# Reading the interface of a minibinder for a DUF5318 protein

The starting design is a helical minibinder of 64 residues that rests its first and third helices against its target, a DUF5318 domain-containing protein from Actinomycetes.

Target sequence: MRIQRQVVDYALQRRSVLAEVYAGRTGVSEVCDANPYLLRAAKFHGKGSDVVCPICRKEQLTLVSWVFGEKLGPVNGSARTAEELVRLAASREEFSVHVVEVCRTCSWNHLVQSYVLGAVPAPKRRRSTGSQGPSRRTATE

Starting binder: MEEEFMRMFRRLMSGDLSPEEKIRLVRELVELYERSGEESPSVFGMVIIAYIAYLKEARRLARQ

The predicted pose of the binder on its target:
């Protein structure tokens, strides 16, 4: 089982940006600006969603998950499918996931959420102790 | 060089910075990317995500 930690939800920022667009204070071209690489990632690695594009309303948004971690090697900074995230989360390496929504028609894009996976200690149902204190290190060099 | 980008990226995405500090850090990250000649796909991915996260915010703040 994967457990998402440190979840950040971008719904408020998304709502704020859309309010500016709907009011006419922000142009559509300023928010429908998905990078060509993001659009390619959406085409080949994206997953469909039930959310209709808030700008053009012509398609349901595609979700793309990007992973970052110091020890991911070639995987670092790449878009990954849900199956790949499960496989990566089973590793001993901690990494972050950043989910972007993309409209492949008009190029709307926004962050949806971010979270941390990997390196999860086994869940404890019978609490043995709370003495798992952090290792303290004197980090002076 | 990738380690420096990763450090900046984690600081940016942590949520501990003010909006103005985040925008400044995004600009520094993009500037370092352009001047360093860095070609790593991981660094490029970090720049893309940072751009998505904070460019819209920067435009909103500039109106104020």
């Amino acid at each position: 089982m994967r457990i998402q930690r440190q979840v950040v939800d971008y719904a408020l920022q998304r709502r704020s940006v859309l309010a500016e667009v709907y009011a006419g204070r922000t142009g559509v071209s300023e928010v429908c600006d998905a990078n060509p690489y993001l659009l390619r990632a959406a085409k080949f690695h994206g997953k469909g969603s039930d959310v209709v594009c808030p700008i053009c309303r012509k398609e349901q948004l595609t979700l793309v998950s990007w992973v970052f971690g110091e020890k991911l090697g070639p995987v670092n900074g790449s878009a990954r499918t849900a199956e790949e995230l499960v496989r990566l989360a089973a590793s001993r390496e901690e990494f972050s996931v950043h989910v972007v929504e993309v409209c492949r028609t008009c190029s709307w894009n926004h962050l949806v959420q971010s979270y941390v996976l990997g390196a999860v200690p086994a869940p404890k149902r019978r609490r043995s102790t709370g003495s798992q204190g952090p290792s303290r290190r004197t980090a002076t060099e | 060089m990738e380690e420096e980008f990763m450090r900046m990226f984690r600081r940016l995405m942590s949520g501990d910075l003010s909006p103005e500090e985040k925008i400044r850090l995004v600009r520094e990250l993009v500037e370092l990317y352009e001047r360093s000649g860095e070609e790593s796909p991981s660094v490029f991915g970090m720049v893309i995500i940072a751009y998505i996260a904070y460019l819209k915010e920067a435009r909103r703040l500039a109106r104020q």

At the center, binder Phe9, Met46 and Ile49 cover an aromatic patch formed by target Trp66, Phe68 and His98. Farther along helix 3, binder Lys56 and Arg59 pair with target Asp33. All structures and binding changes here are computed predictions, not laboratory observations.

Each candidate makes replacements in the binder and is compared with the baseline, the best design so far.

## Helix 1 and the aromatic patch

What follows from combining p.Met6Phe, p.Arg10Glu and p.Leu29Met? Met6 lies against target Phe68 and Gly69, Arg10 forms a salt bridge with target Glu70, and Leu29 in helix 2 has no lasting contact.

Result: Predicted binding is weaker, and the binder cannot be placed reliably. Without a trustworthy pose, the cause stays open.

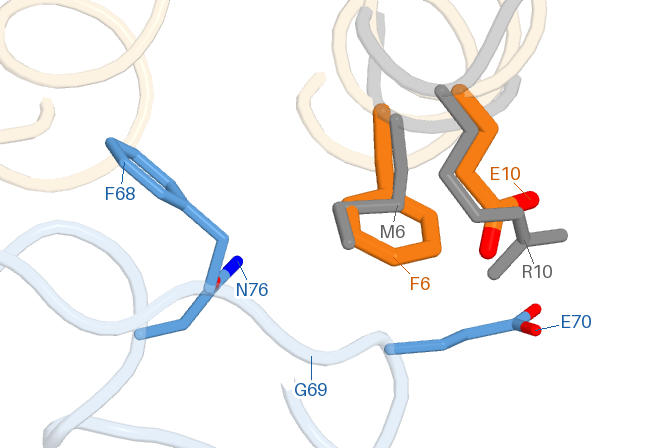
Replacements p.Met6Phe and p.Arg10Glu appear near target Phe68, Gly69 and Glu70, with old side chains gray, new ones orange and target residues blue. Dashes in these pictures mark polar contacts in a single prediction; some don't hold up in repeat predictions, and the text doesn't count them.

How about p.Arg10Asn, p.Ile49Ser and p.Lys56Tyr? Arg10 pairs with target Glu70, Ile49 sits on the aromatic patch, and Lys56 meets target Val17, Asp33 and the Asn109 backbone.

Result: This candidate ranks far lower, with no dependable pose. Losing central hydrophobic packing and salt bridges together is a plausible cause, though no replacement can be singled out.

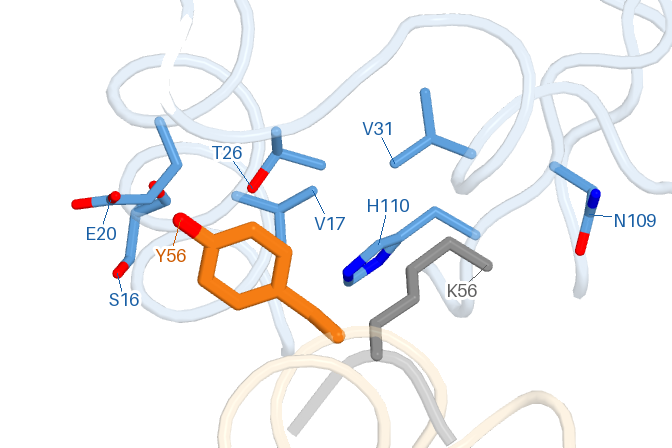
Replacement p.Lys56Tyr is laid onto the earlier pose, near target Val17, Val31 and Asn109.

## Helix 2 and the polar edges

Can p.Tyr33Arg matter, when binder Tyr33 in helix 2 makes no consistent contact with the target?

Result: It is expected to help, and it enters the baseline. Arg33 has no regular target partner either, so contacts do not explain the gain.

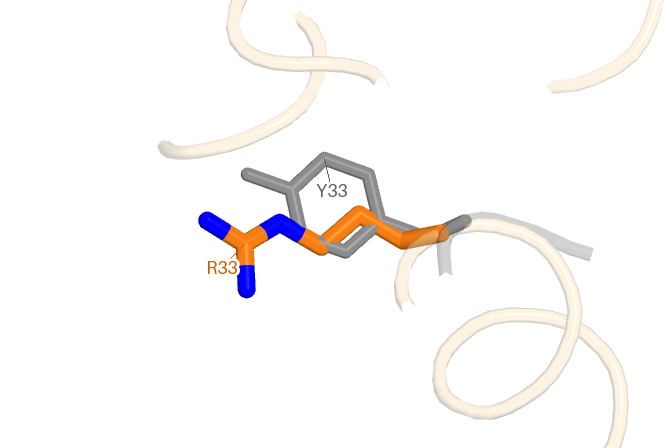
Replacement p.Tyr33Arg is shown with no target residue close enough to draw.

What does p.Lys56Arg do? Lys56 forms a salt bridge with target Asp33 and hydrogen bonds to target Asn109.

Result: It is computed to be unfavorable. Arginine keeps those links and reaches target Val31, but binder Phe9 loses target His98. The longer side chain may shift how this baseline sits.

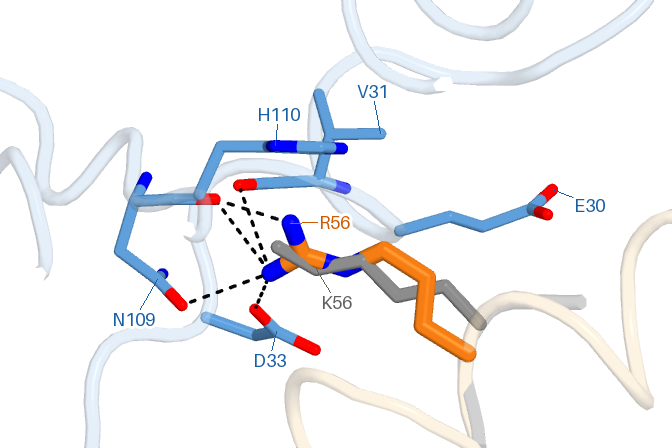
Replacement p.Lys56Arg sits among target Glu30, Val31, Asp33 and Asn109.

What if p.Lys56Arg comes with p.Gly15Gln and p.Phe44Arg? Lys56 holds target Asp33 and Asn109, loop residue Gly15 has no partner, and Phe44 in helix 3 leans on target Tyr37.

Result: Predicted binding is stronger, and all three are carried forward. Gln15 reaches target Val8, Arg44 both lies against and hydrogen bonds to target Tyr37, and Arg56 adds target Val31, while binder Ile48 leaves Tyr37. Since Arg56 alone ranks lower, the gain probably comes from its companions or the combination.

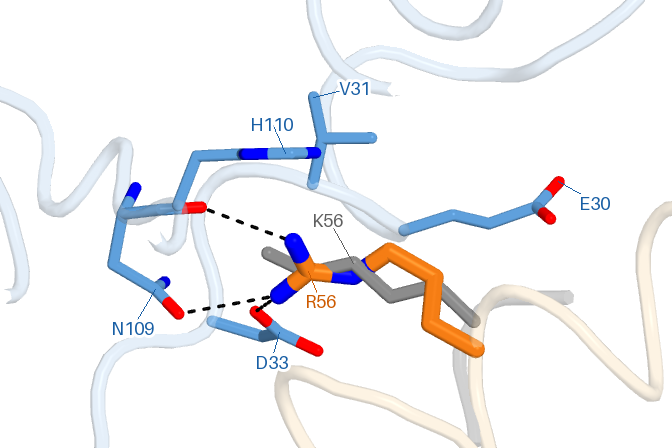
Replacement p.Lys56Arg is drawn beside target Val31, Asp33 and Asn109.

How do p.Gln15Asp, p.Arg44Glu and p.Arg56Lys fare? The outgoing residues touch target Val8, target Tyr37, and target Val31, Asp33 and Asn109, respectively.

Result: Together they are expected to hurt. The Val8 and Val31 contacts and the Tyr37 hydrogen bond disappear; binder Phe9 loses target His98, although binder Ile48 regains Tyr37. Acidic side chains may suit these edges less well, but their effects are not isolated.

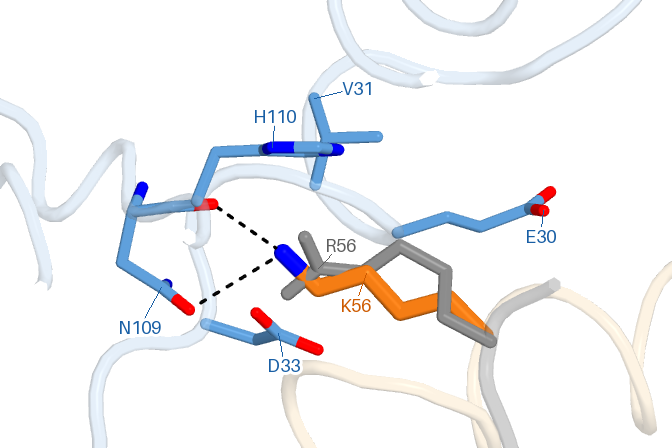
Replacement p.Arg56Lys faces target Val31, Asp33 and Asn109.

## The middle of helix 3

Does moving a side-chain branch matter in p.Ile48Leu? Ile48 currently rests against target Asn35.

Result: Predicted binding is about the same, so the baseline stands. Leu48 adds target Leu38 and Trp66, while binder Arg44 loses its hydrogen bond to target Tyr37. The changes may cancel.

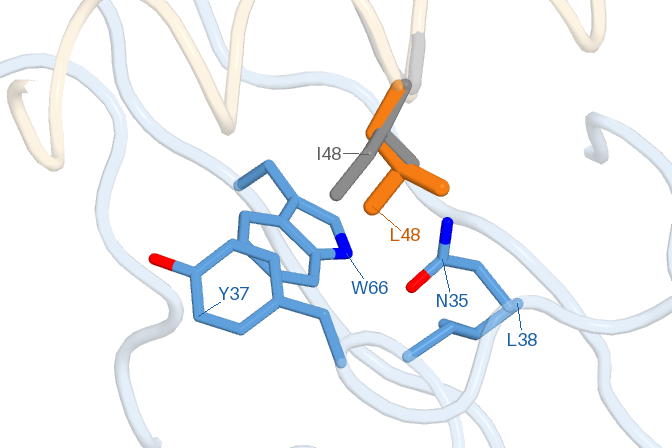
Replacement p.Ile48Leu appears with target Asn35, Tyr37, Leu38 and Trp66.

And p.Met46Leu, where methionine lies against target Phe68?

Result: The candidate ranks lower. Leu46 still touches Phe68, but binder Arg44 again loses its hydrogen bond. Flexible methionine may fit the ring better than branched leucine does.

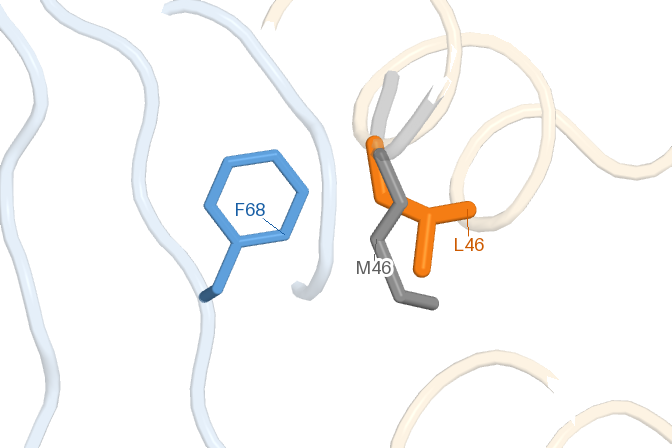
Replacement p.Met46Leu is shown beside target Phe68.

What happens when p.Ile48Leu joins p.Pro19Tyr and p.Ser42Ala? Ile48 touches target Asn35, Ser42 touches target Asn76, and Pro19 in helix 2 has no stable contact.

Result: The set is computed to be favorable and becomes the baseline. Ala42 keeps Asn76, Tyr19 finds no partner, and Leu48 again adds target Leu38 and Trp66 as the Arg44 hydrogen bond goes. Leu48 alone is neutral, so the others probably contribute, perhaps by stabilizing their helices.

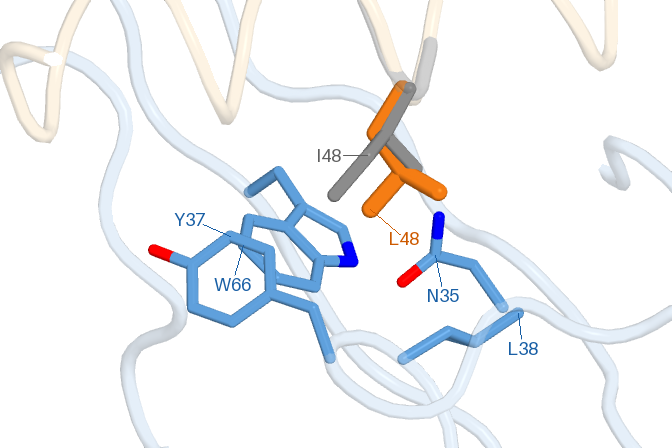
Replacement p.Ile48Leu lies near target Asn35, Leu38 and Trp66.

What does the same exchange do next door, as p.Ile49Leu? Ile49 contacts target Trp66, Phe68, His98 and Leu111.

Result: Predicted binding weakens. Leucine keeps the aromatic contacts but misses Leu111, suggesting that shape matters here as well as hydrophobicity.

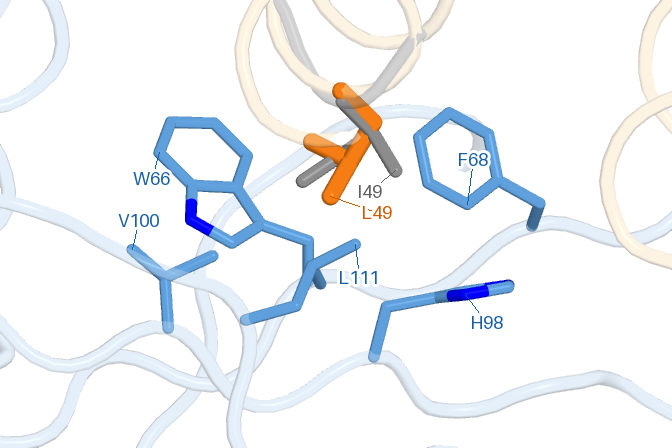
Replacement p.Ile49Leu is surrounded by target Trp66, Phe68, His98 and Leu111.

## The loops and the periphery

What comes of p.Glu38Val, at a binder loop position with no persistent target contact?

Result: The ranking is essentially unchanged, and Glu38 stays. Valine finds no partner either, which likely explains the indifference.

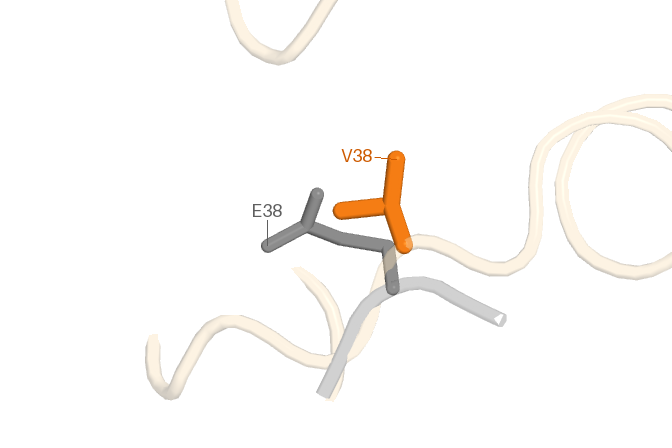
Replacement p.Glu38Val has no target residue near enough to show.

How does a hydrophobic side chain fare in p.Gln15Leu, given that Gln15 rests on target Val8?

Result: It is expected to hurt. Leucine also touches Val8, so the contacts offer no explanation; perhaps this loop position is partly exposed to water.

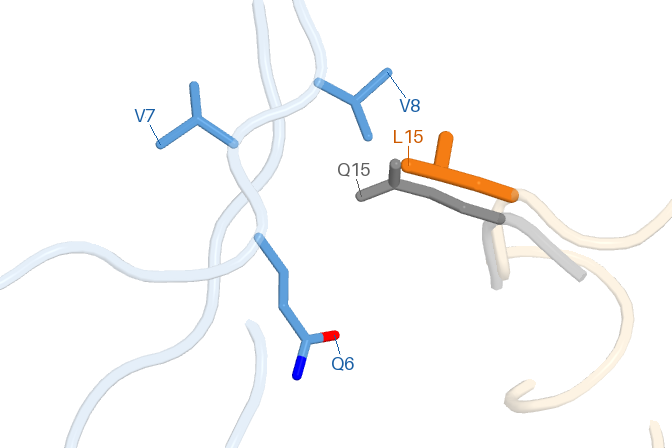
Replacement p.Gln15Leu appears beside target Gln6, Val7 and Val8.

What about removing a side chain with p.Leu55Gly? Leu55 lies in helix 3 without regularly touching the target.

Result: The candidate ranks higher, and Gly55 joins the baseline. Glycine makes no contact itself, but neighboring Arg56 gains a hydrogen bond to the backbone of target Glu30. Although glycine usually destabilizes helices, here it may let Arg56 adjust.

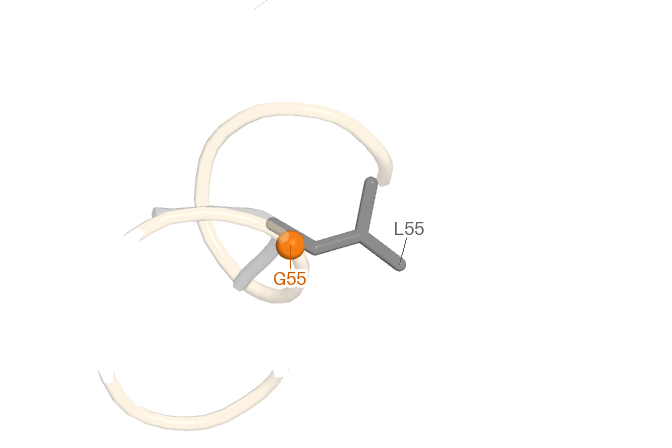
Replacement p.Leu55Gly is drawn without target residues, none being close enough.

## Across helices 1 and 3

How do p.Met6Phe and p.Arg10Glu behave on this baseline, alongside p.Ile23Leu? Met6 meets target Phe68 and Gly69, Arg10 now only grazes target Glu70, and Ile23 in helix 2 has no partner.

Result: Predicted binding is similar, and none is kept. Phe6 adds Glu70, Glu10 makes no lasting contact, and binder Arg56 loses its bond to target Glu30. Reversing the charge may cost little because Arg10 no longer forms a salt bridge.

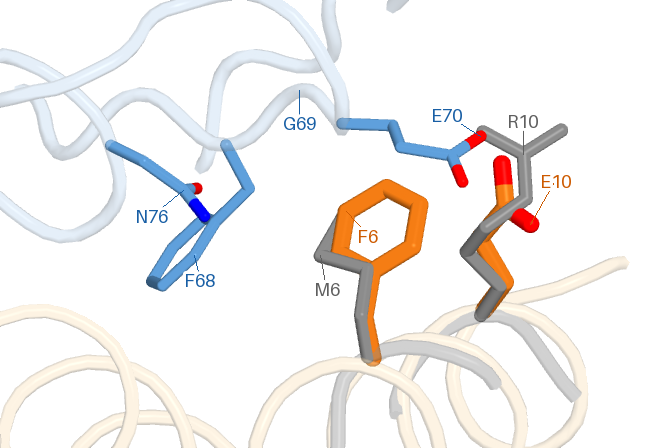
Replacements p.Met6Phe and p.Arg10Glu are shown with target Phe68, Gly69 and Glu70.

What should we expect from p.Arg44Gln, p.Ile49Tyr and p.Arg60His? Arg44 lies on target Tyr37 near the like charge of target Arg40, Ile49 covers the aromatic patch, and Arg60 brushes target Glu30.

Result: Predicted binding is far weaker, and no reliable pose emerges. Bulky tyrosine may crowd the patch, consistent with the other candidates altered at position 49, but the accompanying replacements could share the blame.

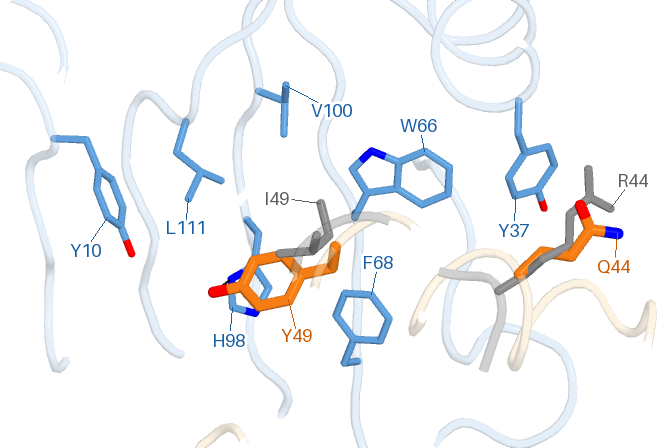
Replacements p.Ile49Tyr and p.Arg44Gln appear among target Tyr37, Trp66, Phe68 and His98.

Where do p.Glu3Lys, p.Phe5Leu and p.Met6Phe in helix 1 leave us? Of these, only Met6 consistently touches the target, at Phe68 and Gly69.

Result: The candidate ranks about level, and the baseline holds. Phe6 adds target Glu70, while Lys3 and Leu5 find no partners. Binder Gln15 gains target Gln6 and the Val7 backbone, possibly offset by binder Arg56 losing its bond to target Glu30.

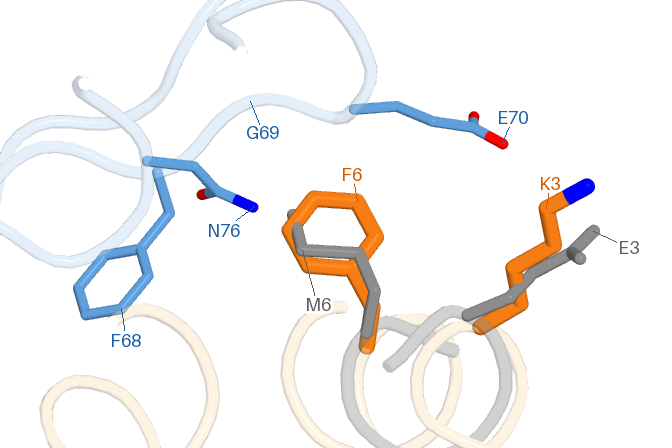
Replacements p.Met6Phe and p.Glu3Lys are drawn with target Phe68, Gly69, Glu70 and Asn76.

What of the conservative set p.Gln15Asn, p.Ala42Ser and p.Arg56Lys? Gln15 touches target Val8, Ala42 touches target Asn76, and Arg56 links to target Glu30, Asp33 and Asn109.

Result: No clear change is predicted, and the set is not adopted. Asn15 only skims Val8, Ser42 keeps Asn76, and binder Leu48 loses target Asn35. Lys56 lacks the Glu30 bond but holds Asp33 and Asn109, which may be enough.

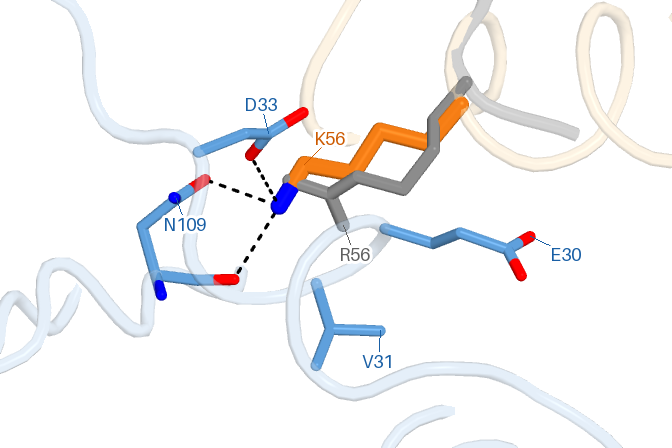
Replacement p.Arg56Lys lies beside target Glu30, Val31, Asp33 and Asn109.

## The whole interface

The best design is the baseline reached with p.Leu55Gly, and it ranks far higher than the start. It also carries p.Gly15Gln, p.Pro19Tyr, p.Tyr33Arg, p.Ser42Ala, p.Phe44Arg, p.Ile48Leu and p.Lys56Arg, and its interface is modelled with confidence.

Final binder: MEEEFMRMFRRLMSQDLSYEEKIRLVRELVELRERSGEESPAVRGMVLIAYIAYGREARRLARQ

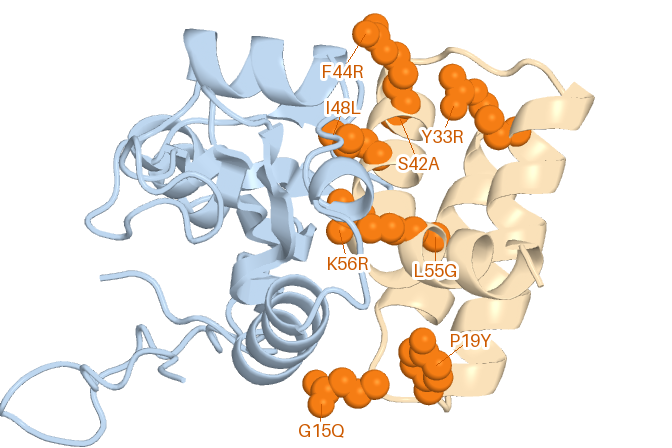
The final complex shows the target in pale blue and the binder in pale orange, with side chains that differ from the start as orange spheres.

The predictions favor a closely fitted hydrophobic center over target Trp66, Phe68 and His98, with isoleucine at binder position 49 and methionine at 46. Binder Met6, Phe9, Met13, Leu48 and Ile52 extend that surface, and position 6 can accept phenylalanine on the later baseline.

Toward target Glu30 and Asp33, they favor positive charges and hydrogen-bond donors, supplied by binder Tyr51, Arg56 and Arg63. Whether arginine or lysine suits position 56 depends on the rest of the design. At the edges, the favored combination puts glutamine at 15 against target Val8 and arginine at 44 against target Tyr37. Binder positions 33 and 55 matter even without direct contact.

The predictions argue against leucine at binder positions 15, 46 and 49. Less certainly, because these come only in combinations, they also argue against serine or tyrosine at 49 and acidic side chains at 15 and 44.